Antibody substitutions against a DUF6036 domain-containing protein

The target is a DUF6036 domain-containing protein from Microbacteriaceae.

Target sequence: MTTLNRDAIIDGLRDVIRELHRHGEPASIRIIGGAAILLRYDADRRVTVDIDASIHTNAHLDEIVATIAARRGWPRDWLNNAARTFIPIAAEPLWEPLHDDGVVSIDIATPGSLLAMKLRAARPQRDGADIALLMRLLNVSTVDEAEAVFEHYFPGELPPDKAYPLVESLLAQGLPPAPIPPANPHFGDTRPGAAAR

Starting antibody Fv, numbered sequentially along each chain: VH: EVQLVESGGGLVQPGGSLRLSCAASGFTLGGHIMHWVRQAPGKGLEWVASIYSRLGLTYYADSVKGRFTISADTSKNTAYLQMNSLRAEDTAVYYCARMPKPTSREKQKGKAYWGQGTLVTVSS VL: DIQMTQSPSSLSASVGDRVTITCRASQSINNYLAWYQQKPGKAPKLLIYSASTLQSGVPSRFSGSRSGTDFTLTISSLQPEDFATYYCQQYYFSLRHPTFGQGTKVEIK

Folding the sequences together gives this model.
Amino acid sequence: MTTLNRDAIIDGLRDVIRELHRHGEPASIRIIGGAAILLRYDADRRVTVDIDASIHTNAHLDEIVATIAARRGWPRDWLNNAARTFIPIAAEPLWEPLHDDGVVSIDIATPGSLLAMKLRAARPQRDGADIALLMRLLNVSTVDEAEAVFEHYFPGELPPDKAYPLVESLLAQGLPPAPIPPANPHFGDTRPGAAAR
Amino acid sequence: EVQLVESGGGLVQPGGSLRLSCAASGFTLGGHIMHWVRQAPGKGLEWVASIYSRLGLTYYADSVKGRFTISADTSKNTAYLQMNSLRAEDTAVYYCARMPKPTSREKQKGKAYWGQGTLVTVSS
Amino acid sequence: DIQMTQSPSSLSASVGDRVTITCRASQSINNYLAWYQQKPGKAPKLLIYSASTLQSGVPSRFSGSRSGTDFTLTISSLQPEDFATYYCQQYYFSLRHPTFGQGTKVEIK
């Protein structure tokens, strides 16, 4: 099973940006999940199997993604456009900018929106470390505060019952120290014909 | 013992400004949702604004959006309501409150505390 | 926004009477409904939360119930100290927009 570390994610996104520029096709790419954490909040996070995103473009994205996957030996859906159903619709702030070159923009989900989405999924084995990190970044120190972050992004809902003992256990263990934020990735000159520099 | 004490009400002309204060004791205000609720003379209760200051979350009723600002000073354990561009229909007793919230946390259920209220009169 | 329609707006009753006040939510609010009592010149006092749970220190003659989006406060045997105005309040949106019913004034006679 192929997994993506931070460098692989950056390289894959560079390839996507290059192809979008070659075809003159604008795109907005909004990243959630483990890839968002790897890109913006913790470069040392465990690897992920794909990039979950909400993507707006007129380009033939499936073809671009599949071509890159074939060249790199990655899964066909290493970048997917399936995130929309998980994204809160009634709350700000949802996104932080990562890249914008006038043709392609890439945004990352905020720590608050990521925490809310992961609490909603309530997967202790898969999300525990991410939830602990996100609570550290938000200075969430009580279950009540985690519940309030959730209510902000998903009004009218409560976290699943499983989320409460998970948050309690993580707080009792002590949250990890905040990582040093990684440098913003440099997506470089992705236009066709750029000389080796 | 939990107490909420409002102050800063008074008589003001239309278009004027006032700042209300809500001093909390017996709990740490910044770790809870705090509300301003108003009651015009002879009328019912109307929610005005909310703050969860430790998380930086604020909310406003449509009737006051753009004119009122809720804030808090955690070092003084005090919430504030800055009221600008006041209108006659803003005339009310203003309460600071901690009200029930959805929760699965048994110890947090049924928490409600209200101050005594402070009167704001907006009149020429 | 969630509208809370409370009825009646007022009622007259005698000591010992059974009093019923209703509140209807414009959408599902689960059981996130509170009942308050307010006397003139005083702040509201919480009687019931979670639709049917009595607050500590509230007499057992007060009870609350829910059927779908319809909520009821019942006073089984009205006492002299129960003459007040009663409000329902939804807290389904406790951060963003808690809303109140219009109130029910309970008067002697």

All structures and outcomes here are computed predictions of the binding interface, not measurements.

1. Q: Do VH Arg54→Ser, Leu55→Phe and Tyr59→Phe, with VL Tyr32→Phe, hurt the starting template's predicted binding? A: Yes, severely. In CDR-H2, Arg54 forms a salt bridge with target Glu145, Leu55 packs against Glu145 and Val149, and Tyr59 hydrogen-bonds to His152. VL Tyr32 only grazes target Leu158. The candidate cannot be placed reliably, so lost polar bonds are only a possible cause.

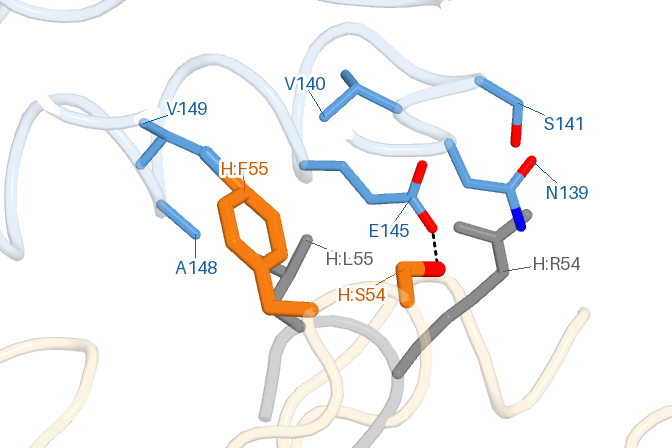
VH Leu55→Phe and Arg54→Ser near target Asn139, Glu145 and Val149, with old side chains gray, new ones orange and target residues blue. Here and below, any dashes link polar atoms that lie close in one sampled model; the text goes by what most predictions agree on, which may be fewer bonds.

2. Q: Is predicted binding increased, decreased or unchanged by VH Tyr52→Phe and Pro102→Glu, with VL Tyr32→Arg and Leu95→Val? A: Greatly decreased. VH Tyr52 (CDR-H2) rests on target Glu145 and Ala148, and VL Leu95 (CDR-L3) on Glu151, while the other two positions make little contact. No dependable binding arrangement emerges, and no single substitution can be blamed.

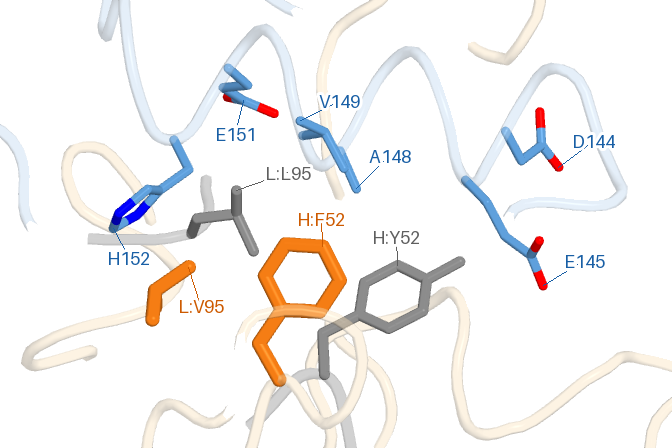
VH Tyr52→Phe and VL Leu95→Val near target Glu145, Ala148 and Glu151.

3. Q: How would VH Leu55→Phe and Tyr59→Arg, with VL Tyr32→Phe and Arg96→Lys, change the modelled interaction? A: They would weaken it sharply. VL Arg96 (CDR-L3) hydrogen-bonds to the backbone of target Ala90 and His152, which lysine may struggle to reproduce. VH Tyr59 also gives up the ring that meets His152. The candidate's placement is too uncertain to confirm either explanation.

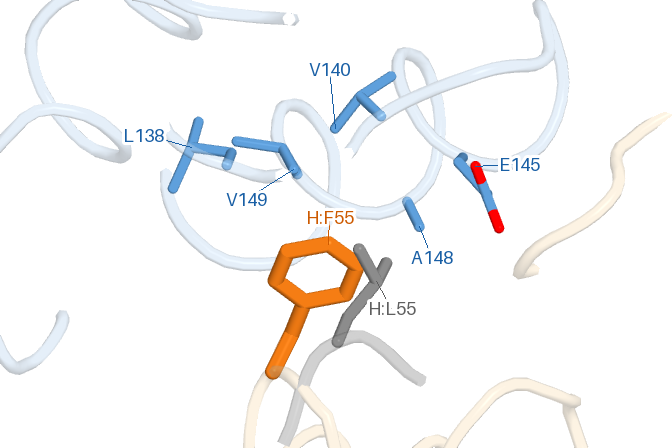
VH Leu55→Phe near target Glu145 and Val149.

4. Q: Does VH Pro102→Asp weaken or strengthen predicted binding? A: It weakens it. This CDR-H3 proline lightly brushes target Glu147, Glu151 and Leu158. The new contacts cannot be established, but a carboxylate beside those glutamates is plausibly repelled.

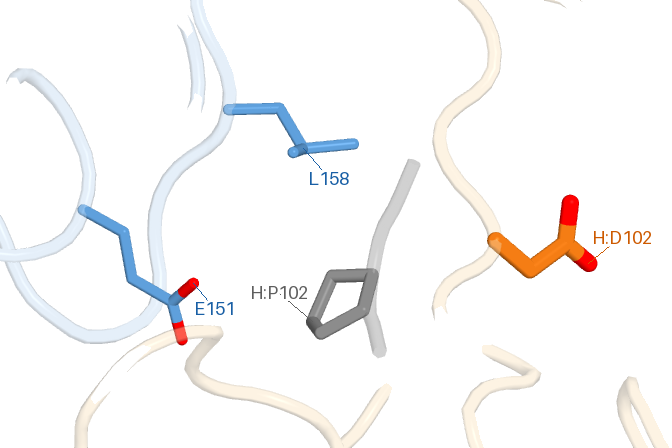
VH Pro102→Asp, laid onto the template's pose, near target Glu151 and Leu158.

5. Q: Does VH Ser104→Arg hurt predicted binding? A: No, it helps. In CDR-H3, serine packs against target Tyr164 and makes a backbone hydrogen bond to Glu147. Arginine keeps both, packs against Leu158 and Asp161, hydrogen-bonds to the Pro159 backbone and forms a salt bridge with Asp161. Reach and positive charge seem to suit this acidic patch. The candidate becomes the template.

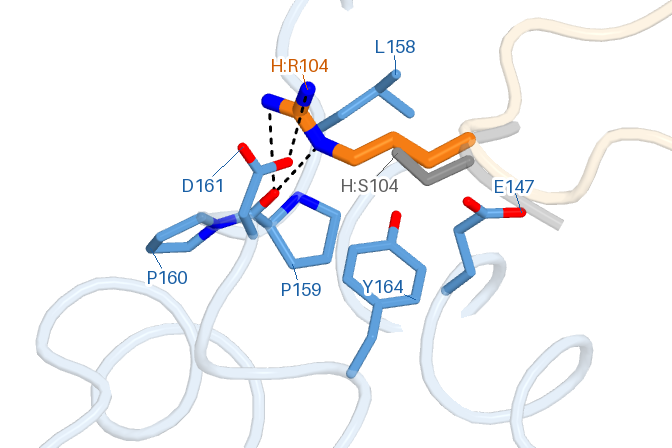
VH Ser104→Arg near target Glu147, Leu158, Asp161 and Tyr164.

6. Q: How should the predicted effect of VH Arg104→Tyr on binding be classified? A: As a large decrease. Tyrosine still packs against target Leu158, Asp161 and Tyr164, but the salt bridge and the hydrogen bonds to Glu147 and Pro159 disappear. Bulk apparently cannot replace those polar links, so arginine stays.

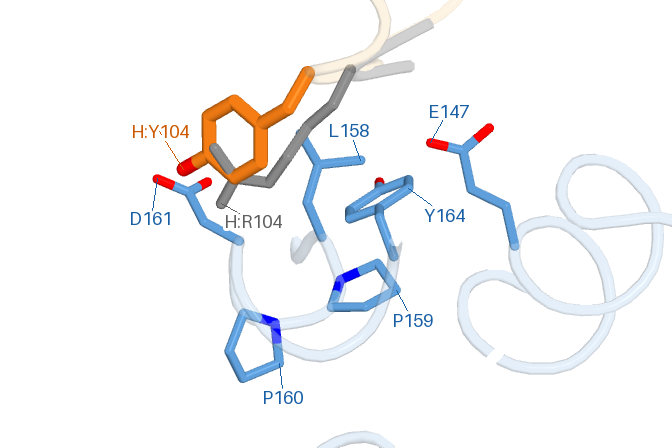
VH Arg104→Tyr near target Leu158, Asp161 and Tyr164.

7. Q: How would VH Arg105→His change the modelled interaction? A: It likely wouldn't change it. This CDR-H3 position keeps target Val143, loses Tyr164, and trades a salt bridge with Asp144 for packing and a hydrogen bond. VL Tyr92 also regains a hydrogen bond to the target Gly156 backbone, present in the starting design. Gains and losses seem to cancel, and the template stands.

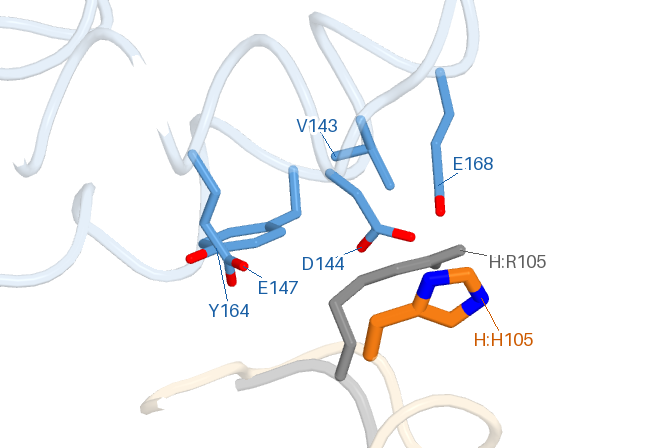
VH Arg105→His near target Val143, Asp144 and Tyr164.

8. Q: Does VL Tyr92→Phe weaken or strengthen predicted binding? A: Neither; it's steady. In the current template this CDR-L3 tyrosine only packs against target Gly156, and phenylalanine does the same. The hydroxyl appears dispensable in this setting, though the template retains it.

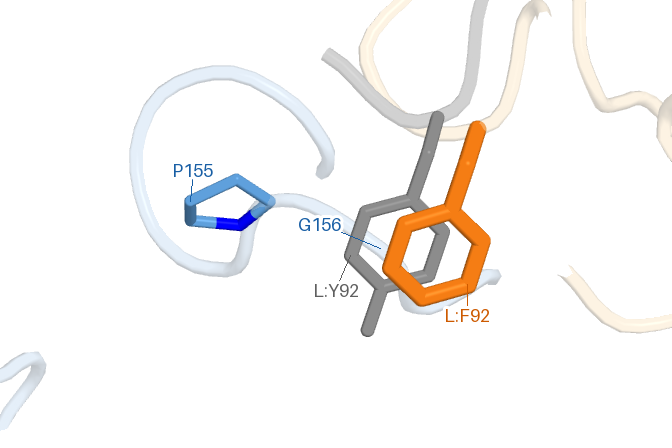
VL Tyr92→Phe near target Pro155 and Gly156.

9. Q: Does VH Tyr52→Asp hurt predicted binding? A: Yes, badly. Tyrosine covers target Glu145 and Ala148, whereas aspartate holds no lasting contact. Its VH neighbours suffer too: Arg54 loses a hydrogen bond to target Ser141, Leu55 leaves Glu145, and Tyr59 loses its bond to His152, although Gln108 gains one to Asp144. A short acid facing an acidic helix probably unsettles CDR-H2.

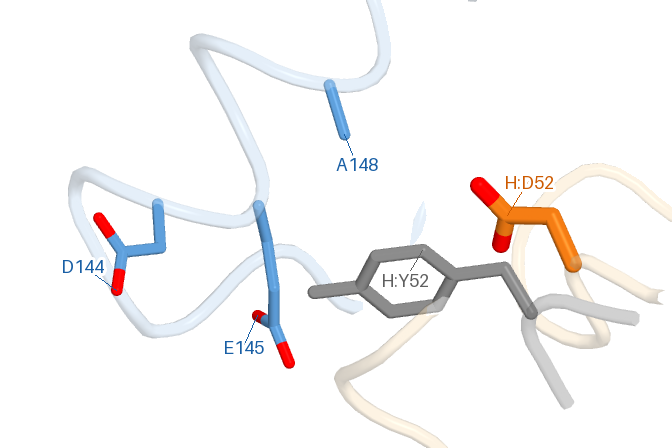
VH Tyr52→Asp near target Glu145 and Ala148.

10. Q: Is predicted binding increased, decreased or unchanged by VH Pro102→Met? A: Increased. Proline now packs only against target Leu158, while methionine also reaches Glu151, Gly156 and Glu157. VL Tyr92 recovers its hydrogen bond to the target Gly156 backbone. A flexible, neutral chain likely fills this space without the repulsion suspected for aspartate. Methionine joins the template.

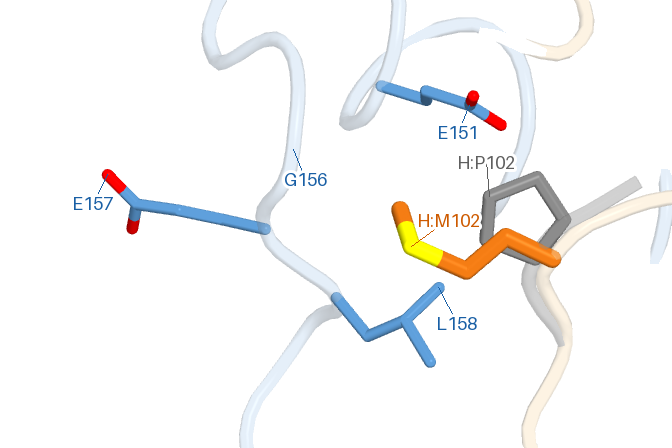
VH Pro102→Met near target Glu151, Gly156, Glu157 and Leu158.

11. Q: How would VH Tyr59→Lys and Arg105→Leu, with VL Leu95→Phe and Arg96→Asn, change the modelled interaction? A: They would weaken it. VH Lys59 and VL Asn96 lose hold of the target, giving up hydrogen bonds to His152. VH Leu105 packs against target Val143, Asp144, Glu147 and Tyr164 but forfeits salt bridges with Asp144 and Glu168. VL Phe95 keeps target His152 while losing Ala148 and Glu151. CDR-H2 contacts also rearrange, and the individual costs cannot be separated.

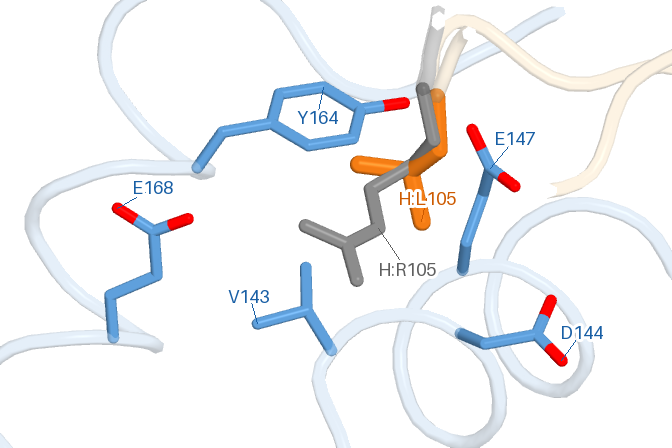
VH Arg105→Leu near target Val143, Asp144, Tyr164 and Glu168.

12. Q: Does VL Leu95→Trp weaken or strengthen predicted binding? A: It weakens it greatly. Leucine nestles against target Ala148, Glu151 and His152, while tryptophan merely skims the first two. The large ring probably cannot settle against this helix, consistent with phenylalanine's reduced contact.

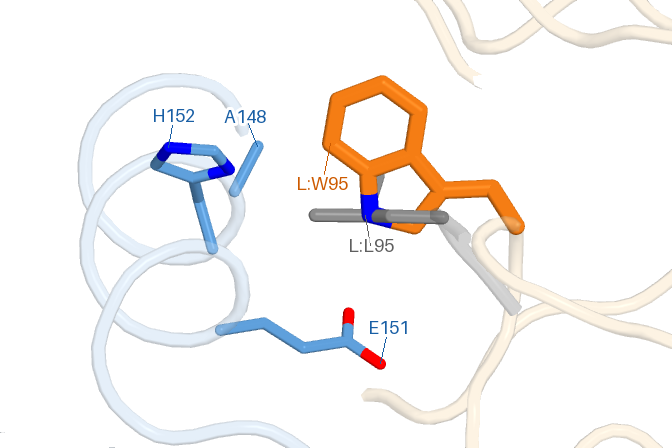
VL Leu95→Trp near target Ala148, Glu151 and His152.

13. Q: Does VH Gln108→Asn hurt predicted binding? A: No, it is essentially unchanged. The shorter CDR-H3 amide still hydrogen-bonds to target Asp144, and the packing it loses there seems to matter little. The template keeps glutamine.

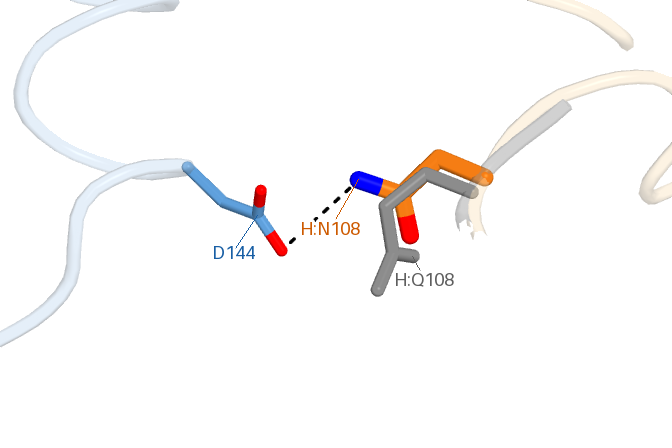
VH Gln108→Asn near target Asp144.

14. Q: How should the predicted effect of VH Arg54→Lys, Leu57→Phe, Thr103→Ser and Arg105→His on binding be classified? A: As an increase. Lys54 keeps the salt bridge with target Glu145 and the hydrogen bond to Ser141, and packs against Asn139 instead of bonding to its backbone. Phe57 (CDR-H2) adds target Val149 to leucine's His152 contact. Ser103 (CDR-H3) preserves the hydrogen bond to target Glu147. His105 keeps target Val143 and hydrogen-bonds to Asp144, losing Tyr164 and the salt bridges. The broader ring at VH 57 may help, but the gain belongs to the group, and all four enter the template.

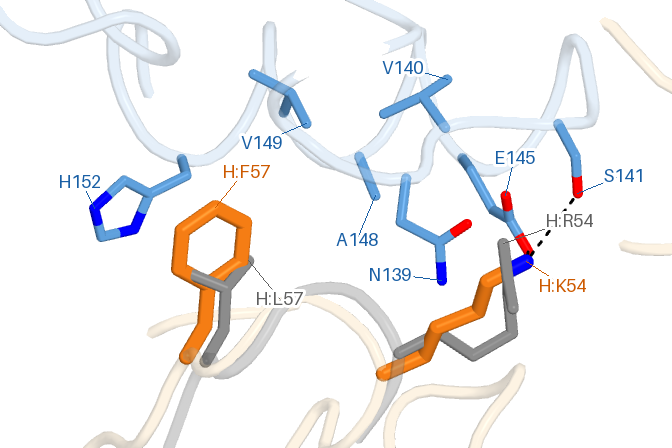
VH Arg54→Lys and Leu57→Phe near target Ser141, Glu145, Val149 and His152.

15. Q: How would VL Phe93→Leu change the modelled interaction? A: It likely wouldn't change it. Leucine at this CDR-L3 position keeps target Pro155 but loses Gly156, and VL Ser94 loses a backbone hydrogen bond to target Glu151. Nonpolar contact with the proline may suffice. Phenylalanine stays.

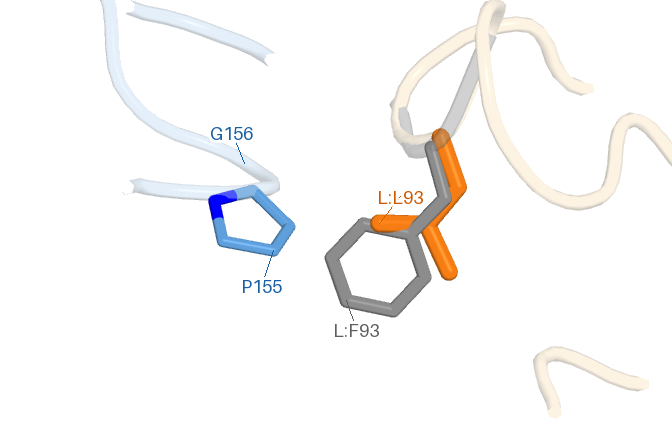
VL Phe93→Leu near target Pro155 and Gly156.

16. Q: Do VH Phe57→Ile, Tyr59→Ser and Arg104→Glu, with VL Leu95→His, weaken or strengthen predicted binding? A: They weaken it drastically. Three of the replaced residues meet target His152, and VH Glu104 puts a negative charge where arginine pairs with target Asp161. Repulsion and lost packing are plausible, but the model finds no trustworthy arrangement to confirm them.

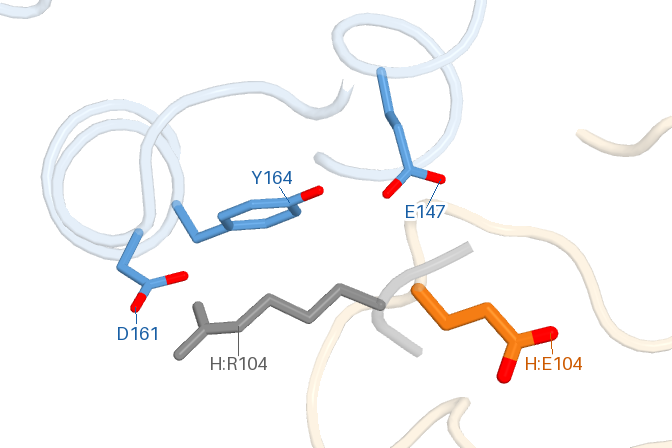
VH Arg104→Glu near target Glu147, Asp161 and Tyr164.

The best design is candidate 14, carrying VH Arg54→Lys, Leu57→Phe, Pro102→Met, Thr103→Ser, Ser104→Arg and Arg105→His, with VL unchanged. Its interface is confidently modelled, and it is predicted to bind far better than the start.

Final sequence: VH: EVQLVESGGGLVQPGGSLRLSCAASGFTLGGHIMHWVRQAPGKGLEWVASIYSKLGFTYYADSVKGRFTISADTSKNTAYLQMNSLRAEDTAVYYCARMPKMSRHEKQKGKAYWGQGTLVTVSS VL: DIQMTQSPSSLSASVGDRVTITCRASQSINNYLAWYQQKPGKAPKLLIYSASTLQSGVPSRFSGSRSGTDFTLTISSLQPEDFATYYCQQYYFSLRHPTFGQGTKVEIK

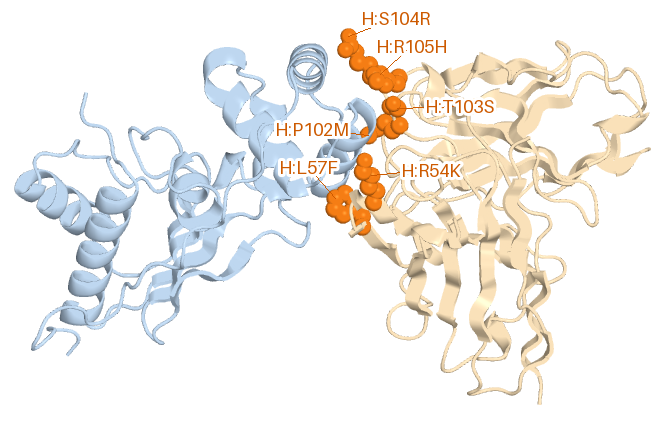
The final complex, with the target pale blue, the binder pale orange and side chains that differ from the start as orange spheres.

The predictions favor positive charges and hydrogen-bond donors facing this target's acidic helices. VH Arg104 pairs with target Asp161, VH Lys101 with Glu147 and Glu151, and VH Lys54 with Glu145. They also favor a flexible nonpolar chain at VH 102, reaching the target's Gly156–Leu158 loop. Aromatic rings at VH 52, 57 and 59 and leucine at VL 95 cover the helix from target Glu145 to His152, with VL Arg96 bonding to the target backbone. The support for VH 54, 57 and 59 and VL 96 comes only from contacts and grouped substitutions, and that for VH 101 from contacts alone.

VH 105 and 108 and VL 92 and 93 tolerate the modest single substitutions tried. The predictions argue against acidic side chains at VH 52 and 102, against giving up arginine at VH 104, and against a bulky ring at VL 95.